# Designing an antibody Fv against a DUF4258 domain-containing protein

Target, a DUF4258 domain-containing protein from the Microgenomates group: MNNKYGGLIWTDHVLSRMQERDIKQSDVLAAWRNPDSSRYNRSKRNWTYIRDFGKQKIGIIAKKNENNEWIMLSVWLKE

Starting Fv, numbered sequentially along each chain: VH: QVQLQESGPGLVKPSETLSLTCTVSGSSISNFFLHWVRQPPGKGLEGLGVILPSEKAKYNSALMSRVTISKDNSKSQVSLKMSSLTAADTAVYYCARFVPPLPTDVWGQGTTVTVSS VL: DIQMTQSPSSLSASLGDRVTISCSASQGEDTPFNWYQQKPDGTVKLLIYYDDELESGVPSRFSGSGSGTDYTLTISSLQPEDIATYYCQQNRNFLLTFGGGTKLEIK

Predicted starting complex, target first:
């Protein structure tokens, strides 16, 4: 898994958690590009996106930095 | 280069169903979020609903009983249907696209719909 | 759904004036404020997004500010091309909600 993938920046922490849970970067990128729902946390300036693939849901928390780059802060999977 | 064009009847009678089409050129719509927005004469903009890439639609709660949004990816078209029309539904109707998390970035020119006997 | 209250509904100002337009939302903690300009010909253009970020190509005389559920669009020095109606906007869970609009005219 790469720290830069699909136009996003992925922290080592997020990548480690994804590997532990067998979550693929390509599935997370699909959820990022085509979410089913969104929420914004104003105090943290981050977005929560959820994509429902039917058999599983992927959730994402991401934030835009001052250079207009999107940083993946958290990823989860629910079946 | 993406362009949106609304089309449909200009005049519709009360109690009838409005059908509008938004035709998208310059790109496939499979990954687009597409909105319908209207503006009654002399009044503000009102969002009607959105259709997601999953083809799930979400609606303004005040209108959800009367509004249906659907899409046909092969024709690059998004449709609006609104039932039980009254004169209050007279407005310019716009379609608009955005790609989250970015705000809405492409608007159609709008089509005028008059609801009158 | 979010209810957005925008004030004033109309505003008349002189060239070079500082103009402020206020917007309040019934809920705003989980949705950023955006600002749109609608020219007299009906053309709609994004000005400010994510509360205070200026859209590319928008003059620096436009700015957004605020806190909680109360936000302000400011034009630091009014120009003739700024004659328009201005809307605050939120999209919670992808649904669009607009303020009632502020029609700006030159004195």
């Amino acid at each position: 898994m790469n720290n830069k993938y699909g136009g996003l920046i992925w922290t080592d922490h997020v990548l480690s958690r994804m590997q532990e849970r067998d979550i693929k970067q390509s599935d997370v990128l699909a959820a990022w590009r085509n979410p089913d729902s969104s929420r914004y946390n104003r105090s943290k300036r981050n977005w929560t996106y959820i994509r429902d693939f039917g058999k599983q849901k992927i959730g994402i928390i991401a934030k835009k930095n001052e250079n207009n780059e999107w940083i993946m802060l958290s990823v989860w999977l629910k079946e | 280069q993406v362009q949106l064009q609304e089309s449909g009847p200009g005049l519709v009678k009360p109690s009838e169903t409005l059908s509008l089409t938004c035709t998208v050129s310059g790109s496939s719509i499979s990954n687009f979020f597409l909105h319908w927005v209207r503006q009654p004469p002399g009044k503000g903009l009102e969002g009607l609903g959105v259709i997601l890439p999953s083809e799930k639609a979400k609606y303004n709660s005040a209108l959800m009983s009367r509004v249906t949004i659907s899409k046909d990816n092969s024709k690059s078209q998004v449709s609006l249907k609104m039932s039980s029309l009254t004169a209050a539904d007279t407005a310019v109707y716009y379609c608009a696209r955005f790609v989250p998390p970015l705000p809405t970035d492409v608007w159609g020119q709008g089509t005028t719909v008059t609801v009158s006997s | 759904d979010i209810q957005m209250t925008q004030s004033p509904s109309s505003l008349s100002a002189s060239l070079g004036d500082r103009v402020t337009i206020s917007c309040s939302a019934s809920q705003g903690e989980d949705t950023p404020f955006n600002w749109y300009q609608q020219k007299p010909d009906g053309t709609v253009k994004l000005l400010i997004y994510y509360d205070d970020e200026l859209e590319s190509g928008v003059p620096s005389r436009f700015s957004g500010s605020g806190s909680g559920t109360d936000y302000t669009l400011t034009i630091s020095s009014l120009q003739p091309e700024d004659i328009a109606t201005y809307y605050c906007q939120q999209n919670r869970n992808f649904l669009l909600t607009f303020g009632g609009g502020t029609k700006l005219e030159i004195k």

All structures and binding outcomes here were predicted by computer, and none came from an experiment.

## Heavy-chain S54N and light-chain P32F

Heavy-chain S54N with light-chain P32F gave a large predicted loss against the starting design. S54 in CDR-H2 had hydrogen-bonded to target D36, and P32 in CDR-L1 had rested against target Y40 and W47. The new complex could not be modelled reliably. Phenylalanine may have been too bulky, but either change could have been responsible.

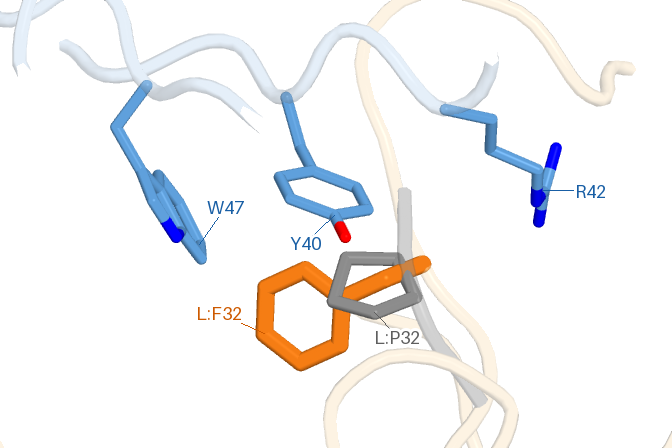
Light-chain P32F near target Y40, R42 and W47, with the old side chain gray, the new one orange and target residues blue. Here and below, any dashes link polar atoms that lie close in one sampled model; only those that persist from model to model count as bonds in the text.

## Heavy-chain N31H and P53Y

With heavy-chain N31H and P53Y, predicted binding was essentially unchanged, and the starting design was kept. N31 in CDR-H1 had only grazed target N34, and histidine found no lasting contact. In CDR-H2, tyrosine lay against N34 as proline had, suggesting room for a larger ring.

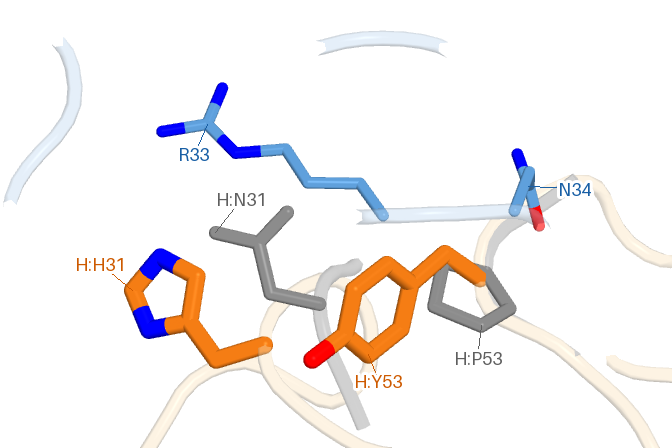
Heavy-chain P53Y and N31H near target R33 and N34, with the old binder superimposed on the new pose.

## Light-chain N93Q and F94I

The design carrying light-chain N93Q and F94I came out far behind in the prediction. In CDR-L3, N93 had touched target S37 and hydrogen-bonded to the S38 backbone, while F94 covered target P35 through S38. No dependable pose emerged. A longer amide might have misplaced the hydrogen bond, or isoleucine might have fitted the strand poorly.

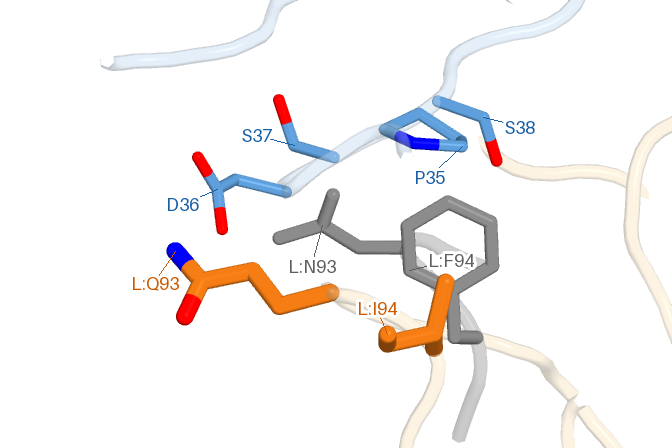
Light-chain F94I and N93Q beside target P35 through S38.

## Light-chain F94N

On its own, light-chain F94N underperformed badly in silico. A small polar amide replaced the ring that had spanned target P35 through S38, and the binding pose became uncertain. This single change suggested that the ring's broad, nonpolar face helped anchor the Fv.

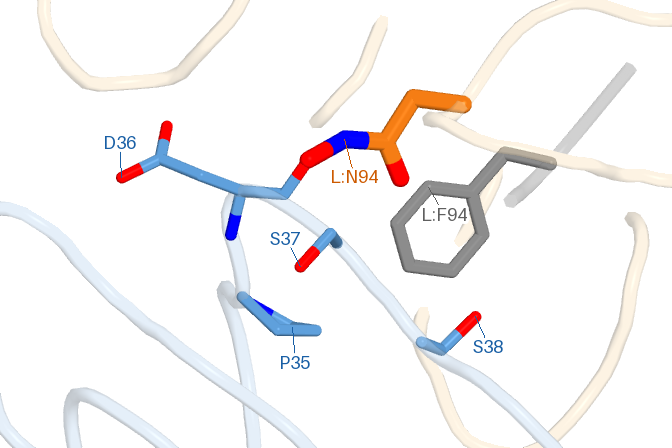
Light-chain F94N beside target P35 through S38.

## Light-chain D52A and R92Q

Light-chain D52A plus R92Q was inferior by the score, and the placement of the Fv was unclear. Alanine removed a CDR-L2 salt bridge to target R45, while glutamine removed a CDR-L3 positive charge near target R39. Any relief from repulsion may have been outweighed by the lost bridge.

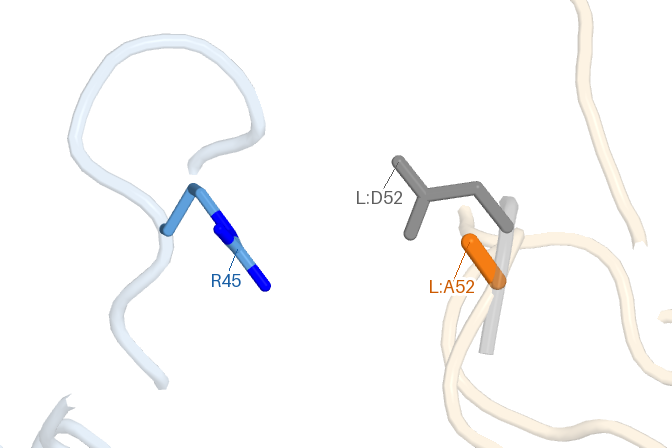
Light-chain D52A near target R45.

## Heavy-chain P101E and light-chain R92Q

Predicted binding was sharply reduced by heavy-chain P101E with light-chain R92Q. P101 in CDR-H3 had nestled among target W32, W47 and W70. Burying a carboxylate among tryptophans would probably be costly, but no trustworthy pose showed this, and R92Q, never tried alone, could have contributed.

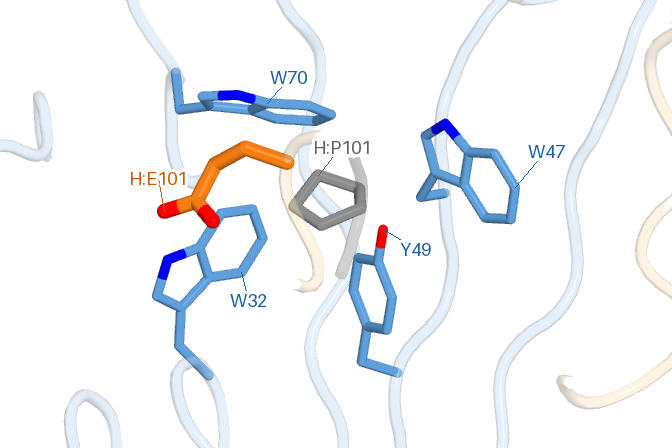
Heavy-chain P101E among target W32, W47, Y49 and W70.

## Light-chain P32D and F94W

Combining light-chain P32D and F94W brought a large predicted loss and left the pose unresolved. Aspartate put a charge where proline had met target Y40 and W47. Tryptophan kept an aromatic ring for target P35 through S38, but perhaps an oversized one.

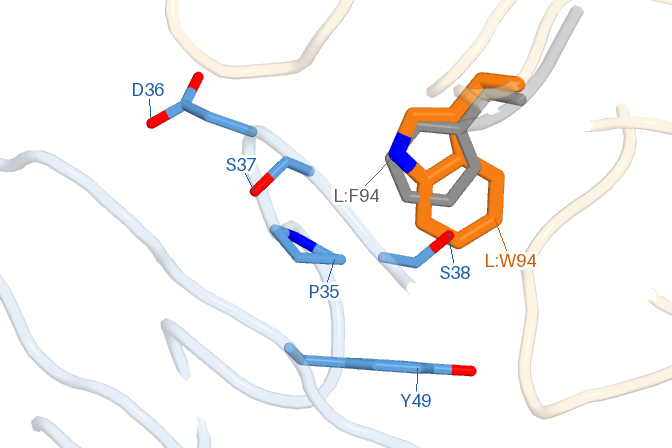
Light-chain F94W near target P35 through S38 and Y49.

## Heavy-chain N31L and light-chain D52E

Heavy-chain N31L with light-chain D52E finished about level in the prediction and was not adopted. Leucine reached target R33, and glutamate preserved the salt bridge to target R45, suggesting that either acid could serve. Light-chain D30 made further contact with target R39, while light-chain E53 lost its bridge to target K64.

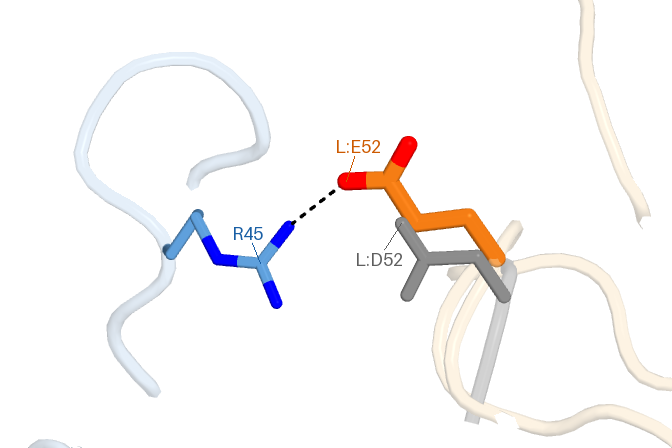
Light-chain D52E near target R45.

## Heavy-chain L52V and light-chain F94N

The pairing of heavy-chain L52V and light-chain F94N underperformed in silico. Valine shortened a CDR-H2 side chain that had touched target D36, and asparagine again removed the ring over target P35 through S38. F94N alone could account for the loss, and the uncertain pose revealed little about valine.

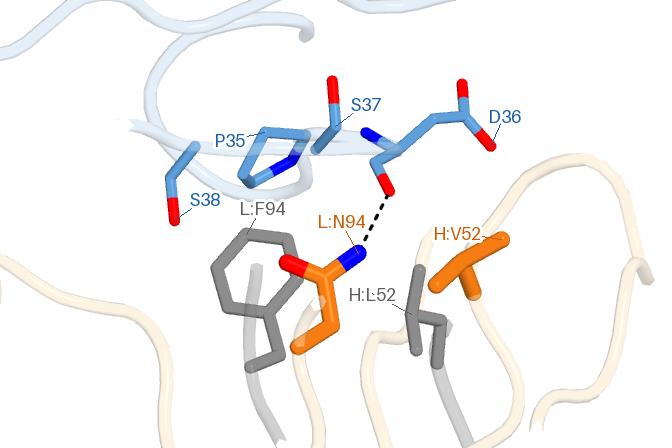
Light-chain F94N and heavy-chain L52V near target P35 through S38.

## Light-chain T31L and F94P

Light-chain T31L and F94P were far inferior by the score, with no convincing pose. T31 in CDR-L1 had bonded to target R42 through its backbone, which leucine could in principle also do. Proline seemed the likelier cause, since it removed the aromatic cover from target P35 through S38 and constrained CDR-L3.

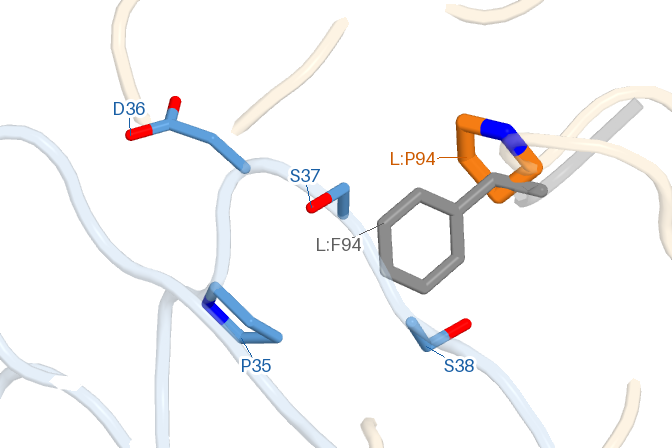
Light-chain F94P beside target P35 through S38.

## Heavy-chain N31S and light-chain D51G

Predicted binding was reduced with heavy-chain N31S and light-chain D51G, and the complex was poorly defined. N31 had hardly met target N34 and had tolerated other replacements. Suspicion therefore fell on glycine, which erased the salt bridge from D51 in CDR-L2 to target R42.

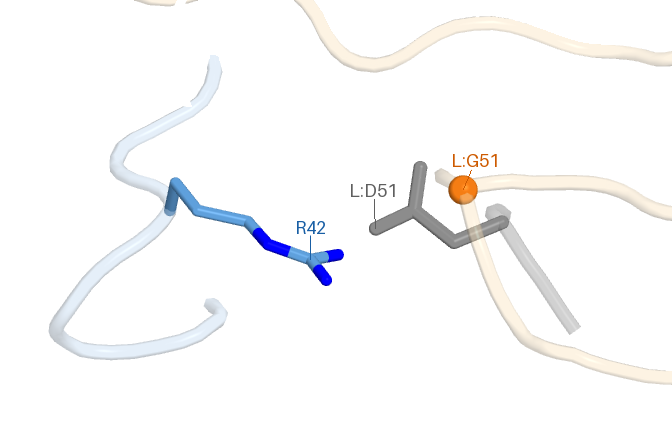
Light-chain D51G near target R42.

## Heavy-chain L102E

Heavy-chain L102E left predicted binding about the same and was set aside. This CDR-H3 leucine had lacked a stable contact, whereas glutamate formed a salt bridge to target K64 and a hydrogen bond to target W70. However, light-chain E53 lost K64 and light-chain Y50 lost W70, so the gains may simply have replaced existing interactions.

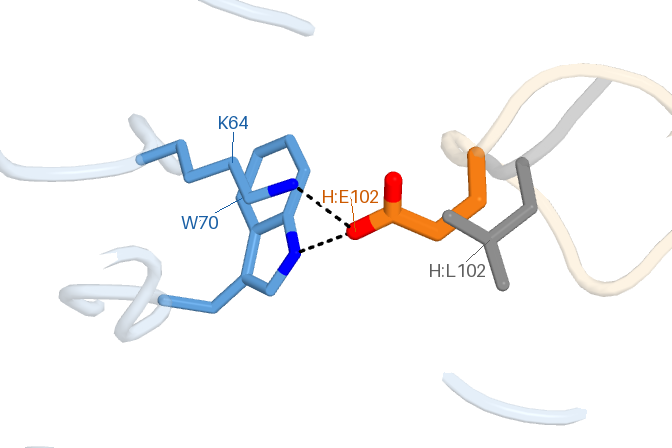
Heavy-chain L102E near target K64 and W70.

## Light-chain D30W and D52S

Light-chain D30W with D52S came out behind in the prediction. In CDR-L1, tryptophan kept the backbone hydrogen bond to target Y40 but leaned against target R39 where aspartate had formed a salt bridge. Serine scarcely reached target R45, and light-chain E53 lost target K64. The missing charge pairs plausibly explained the decline.

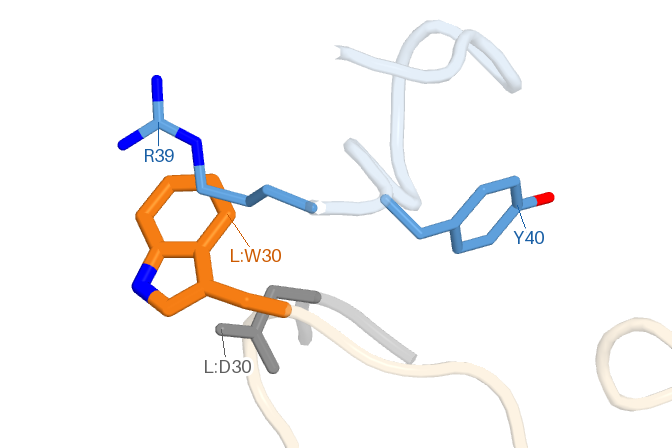
Light-chain D30W near target R39 and Y40.

## Heavy-chain L52K and light-chain Y50V

Heavy-chain L52K with light-chain Y50V outperformed the starting design in silico, and both changes were carried forward. Lysine turned a nonpolar contact with target D36 into a salt bridge. In CDR-L2, valine met target Y40, whereas tyrosine had touched W47 and W70. Light-chain D30 added contact with target R39, and light-chain E53 lost target K64. The new charge pair was an appealing explanation, but neither change was isolated.

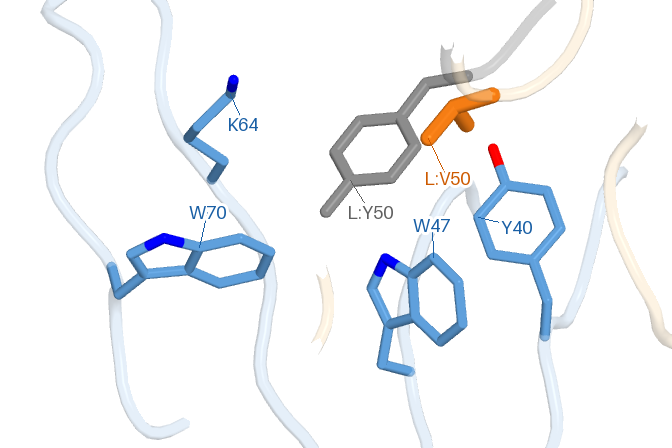
Light-chain Y50V near target Y40, W47, K64 and W70.

## Light-chain F33Y and F94L

Against the best design so far, light-chain F33Y and F94L produced a large predicted loss. Tyrosine in CDR-L1 only brushed target R42, as phenylalanine had. Leucine retained just D36 of the four target residues under F94. Although heavy-chain F33 gained contact with target N34, the shrunken footprint suggested that hydrophobicity alone could not replace the ring.

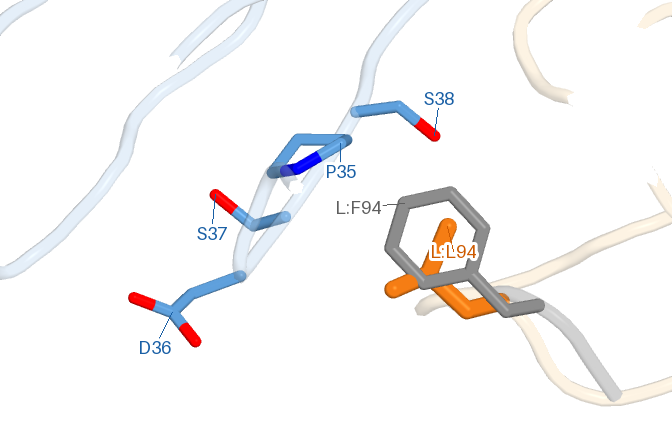
Light-chain F94L beside target P35 through S38.

## Heavy-chain P100Y and light-chain D51Q

The design with heavy-chain P100Y and light-chain D51Q fell far behind in the prediction, and its pose was unreliable. P100 in CDR-H3 had sat against target Y49, where tyrosine may have crowded the interface or reshaped the loop. Neutral glutamine, like glycine earlier, could not maintain the salt bridge to target R42.

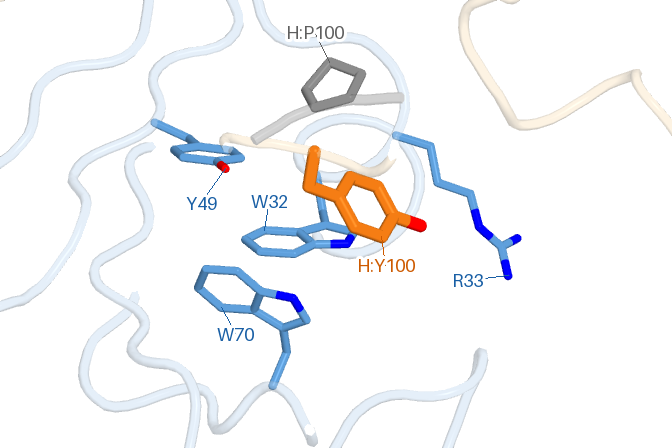
Heavy-chain P100Y near target W32, R33, Y49 and W70.

## Heavy-chain S54D

Predicted binding was improved by heavy-chain S54D, which joined the best design so far. By this stage, serine had only a faint contact with target N34. Aspartate lay against that loop residue and hydrogen-bonded to it, probably because its carboxylate reached farther and made a good acceptor for the amide.

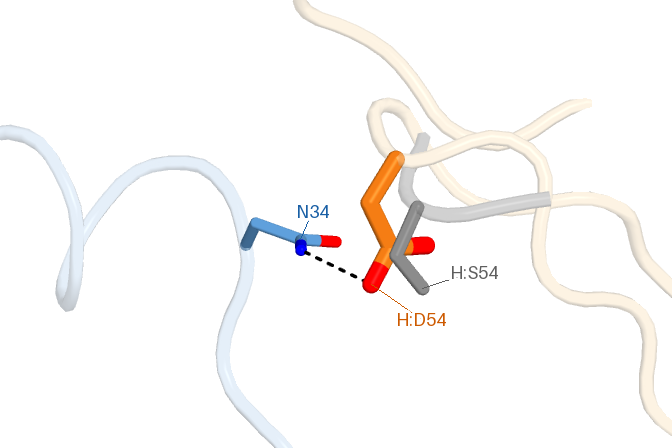
Heavy-chain S54D near target N34.

## Light-chain E29L and T31S

Light-chain E29L and T31S were superior by the score to the best design so far, and both were kept. These CDR-L1 positions retained their backbone hydrogen bonds to target R42, so local contacts did not explain the gain. New contacts appeared in the heavy chain: F33 touched target N34, while D54 and K56 formed salt bridges to target R51 and D36, respectively. The Fv may have settled slightly differently.

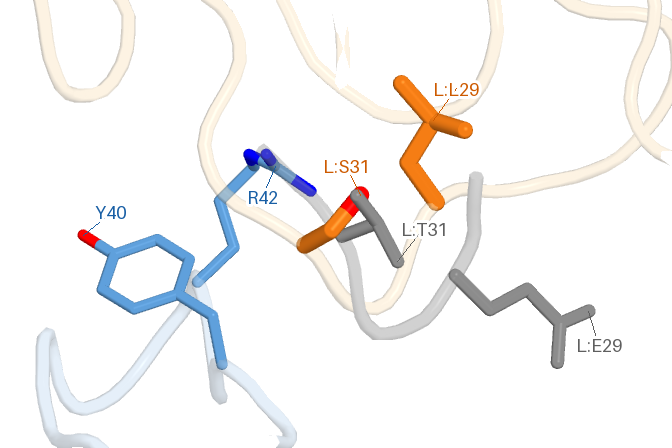
Light-chain T31S and E29L near target Y40 and R42.

## The resulting design

The best design overall combined heavy-chain L52K and S54D with light-chain E29L, T31S and Y50V. It came out far ahead of the start in the prediction, with a confidently modelled interface.

Final sequence: VH: QVQLQESGPGLVKPSETLSLTCTVSGSSISNFFLHWVRQPPGKGLEGLGVIKPDEKAKYNSALMSRVTISKDNSKSQVSLKMSSLTAADTAVYYCARFVPPLPTDVWGQGTTVTVSS VL: DIQMTQSPSSLSASLGDRVTISCSASQGLDSPFNWYQQKPDGTVKLLIYVDDELESGVPSRFSGSGSGTDYTLTISSLQPEDIATYYCQQNRNFLLTFGGGTKLEIK

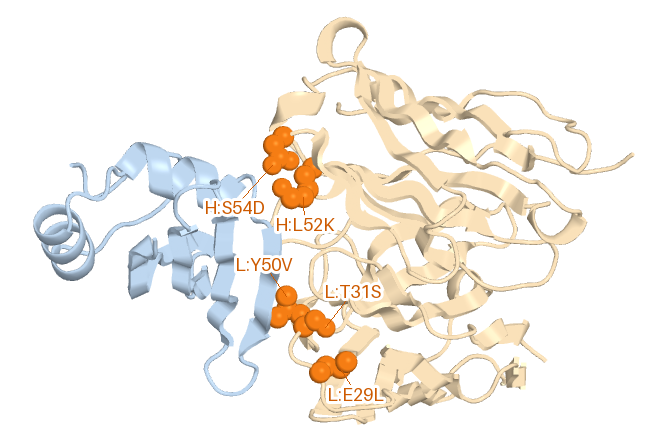
The whole final complex, with the target pale blue, the binder pale orange and side chains that differ from the start as orange spheres.

## What the predictions favored

The clearest preference was for phenylalanine at light-chain 94, covering target P35 through S38. Every replacement design lost ground, though only asparagine was tested alone. Against the aromatic surface of target W32, Y40, W47, Y49 and W70, the predictions favored compact prolines at heavy-chain 100 and 101 and light-chain 32. Designs with bulky or charged replacements there fared poorly, always alongside another change.

Around that surface, the predictions favored complementary charges: acids at light-chain 30, 51 and 52 for target R39, R42 and R45, lysine at heavy-chain 52 for target D36, and aspartate at heavy-chain 54 for target N34 and R51. CDR-L1 also held target Y40 and R42 through its backbone, leaving some freedom in the side chains at 29 and 31.

The changes to avoid were those that removed the phenylalanine ring, disturbed those three prolines or neutralized those light-chain acids. Adding a contact that merely displaced another brought no predicted gain.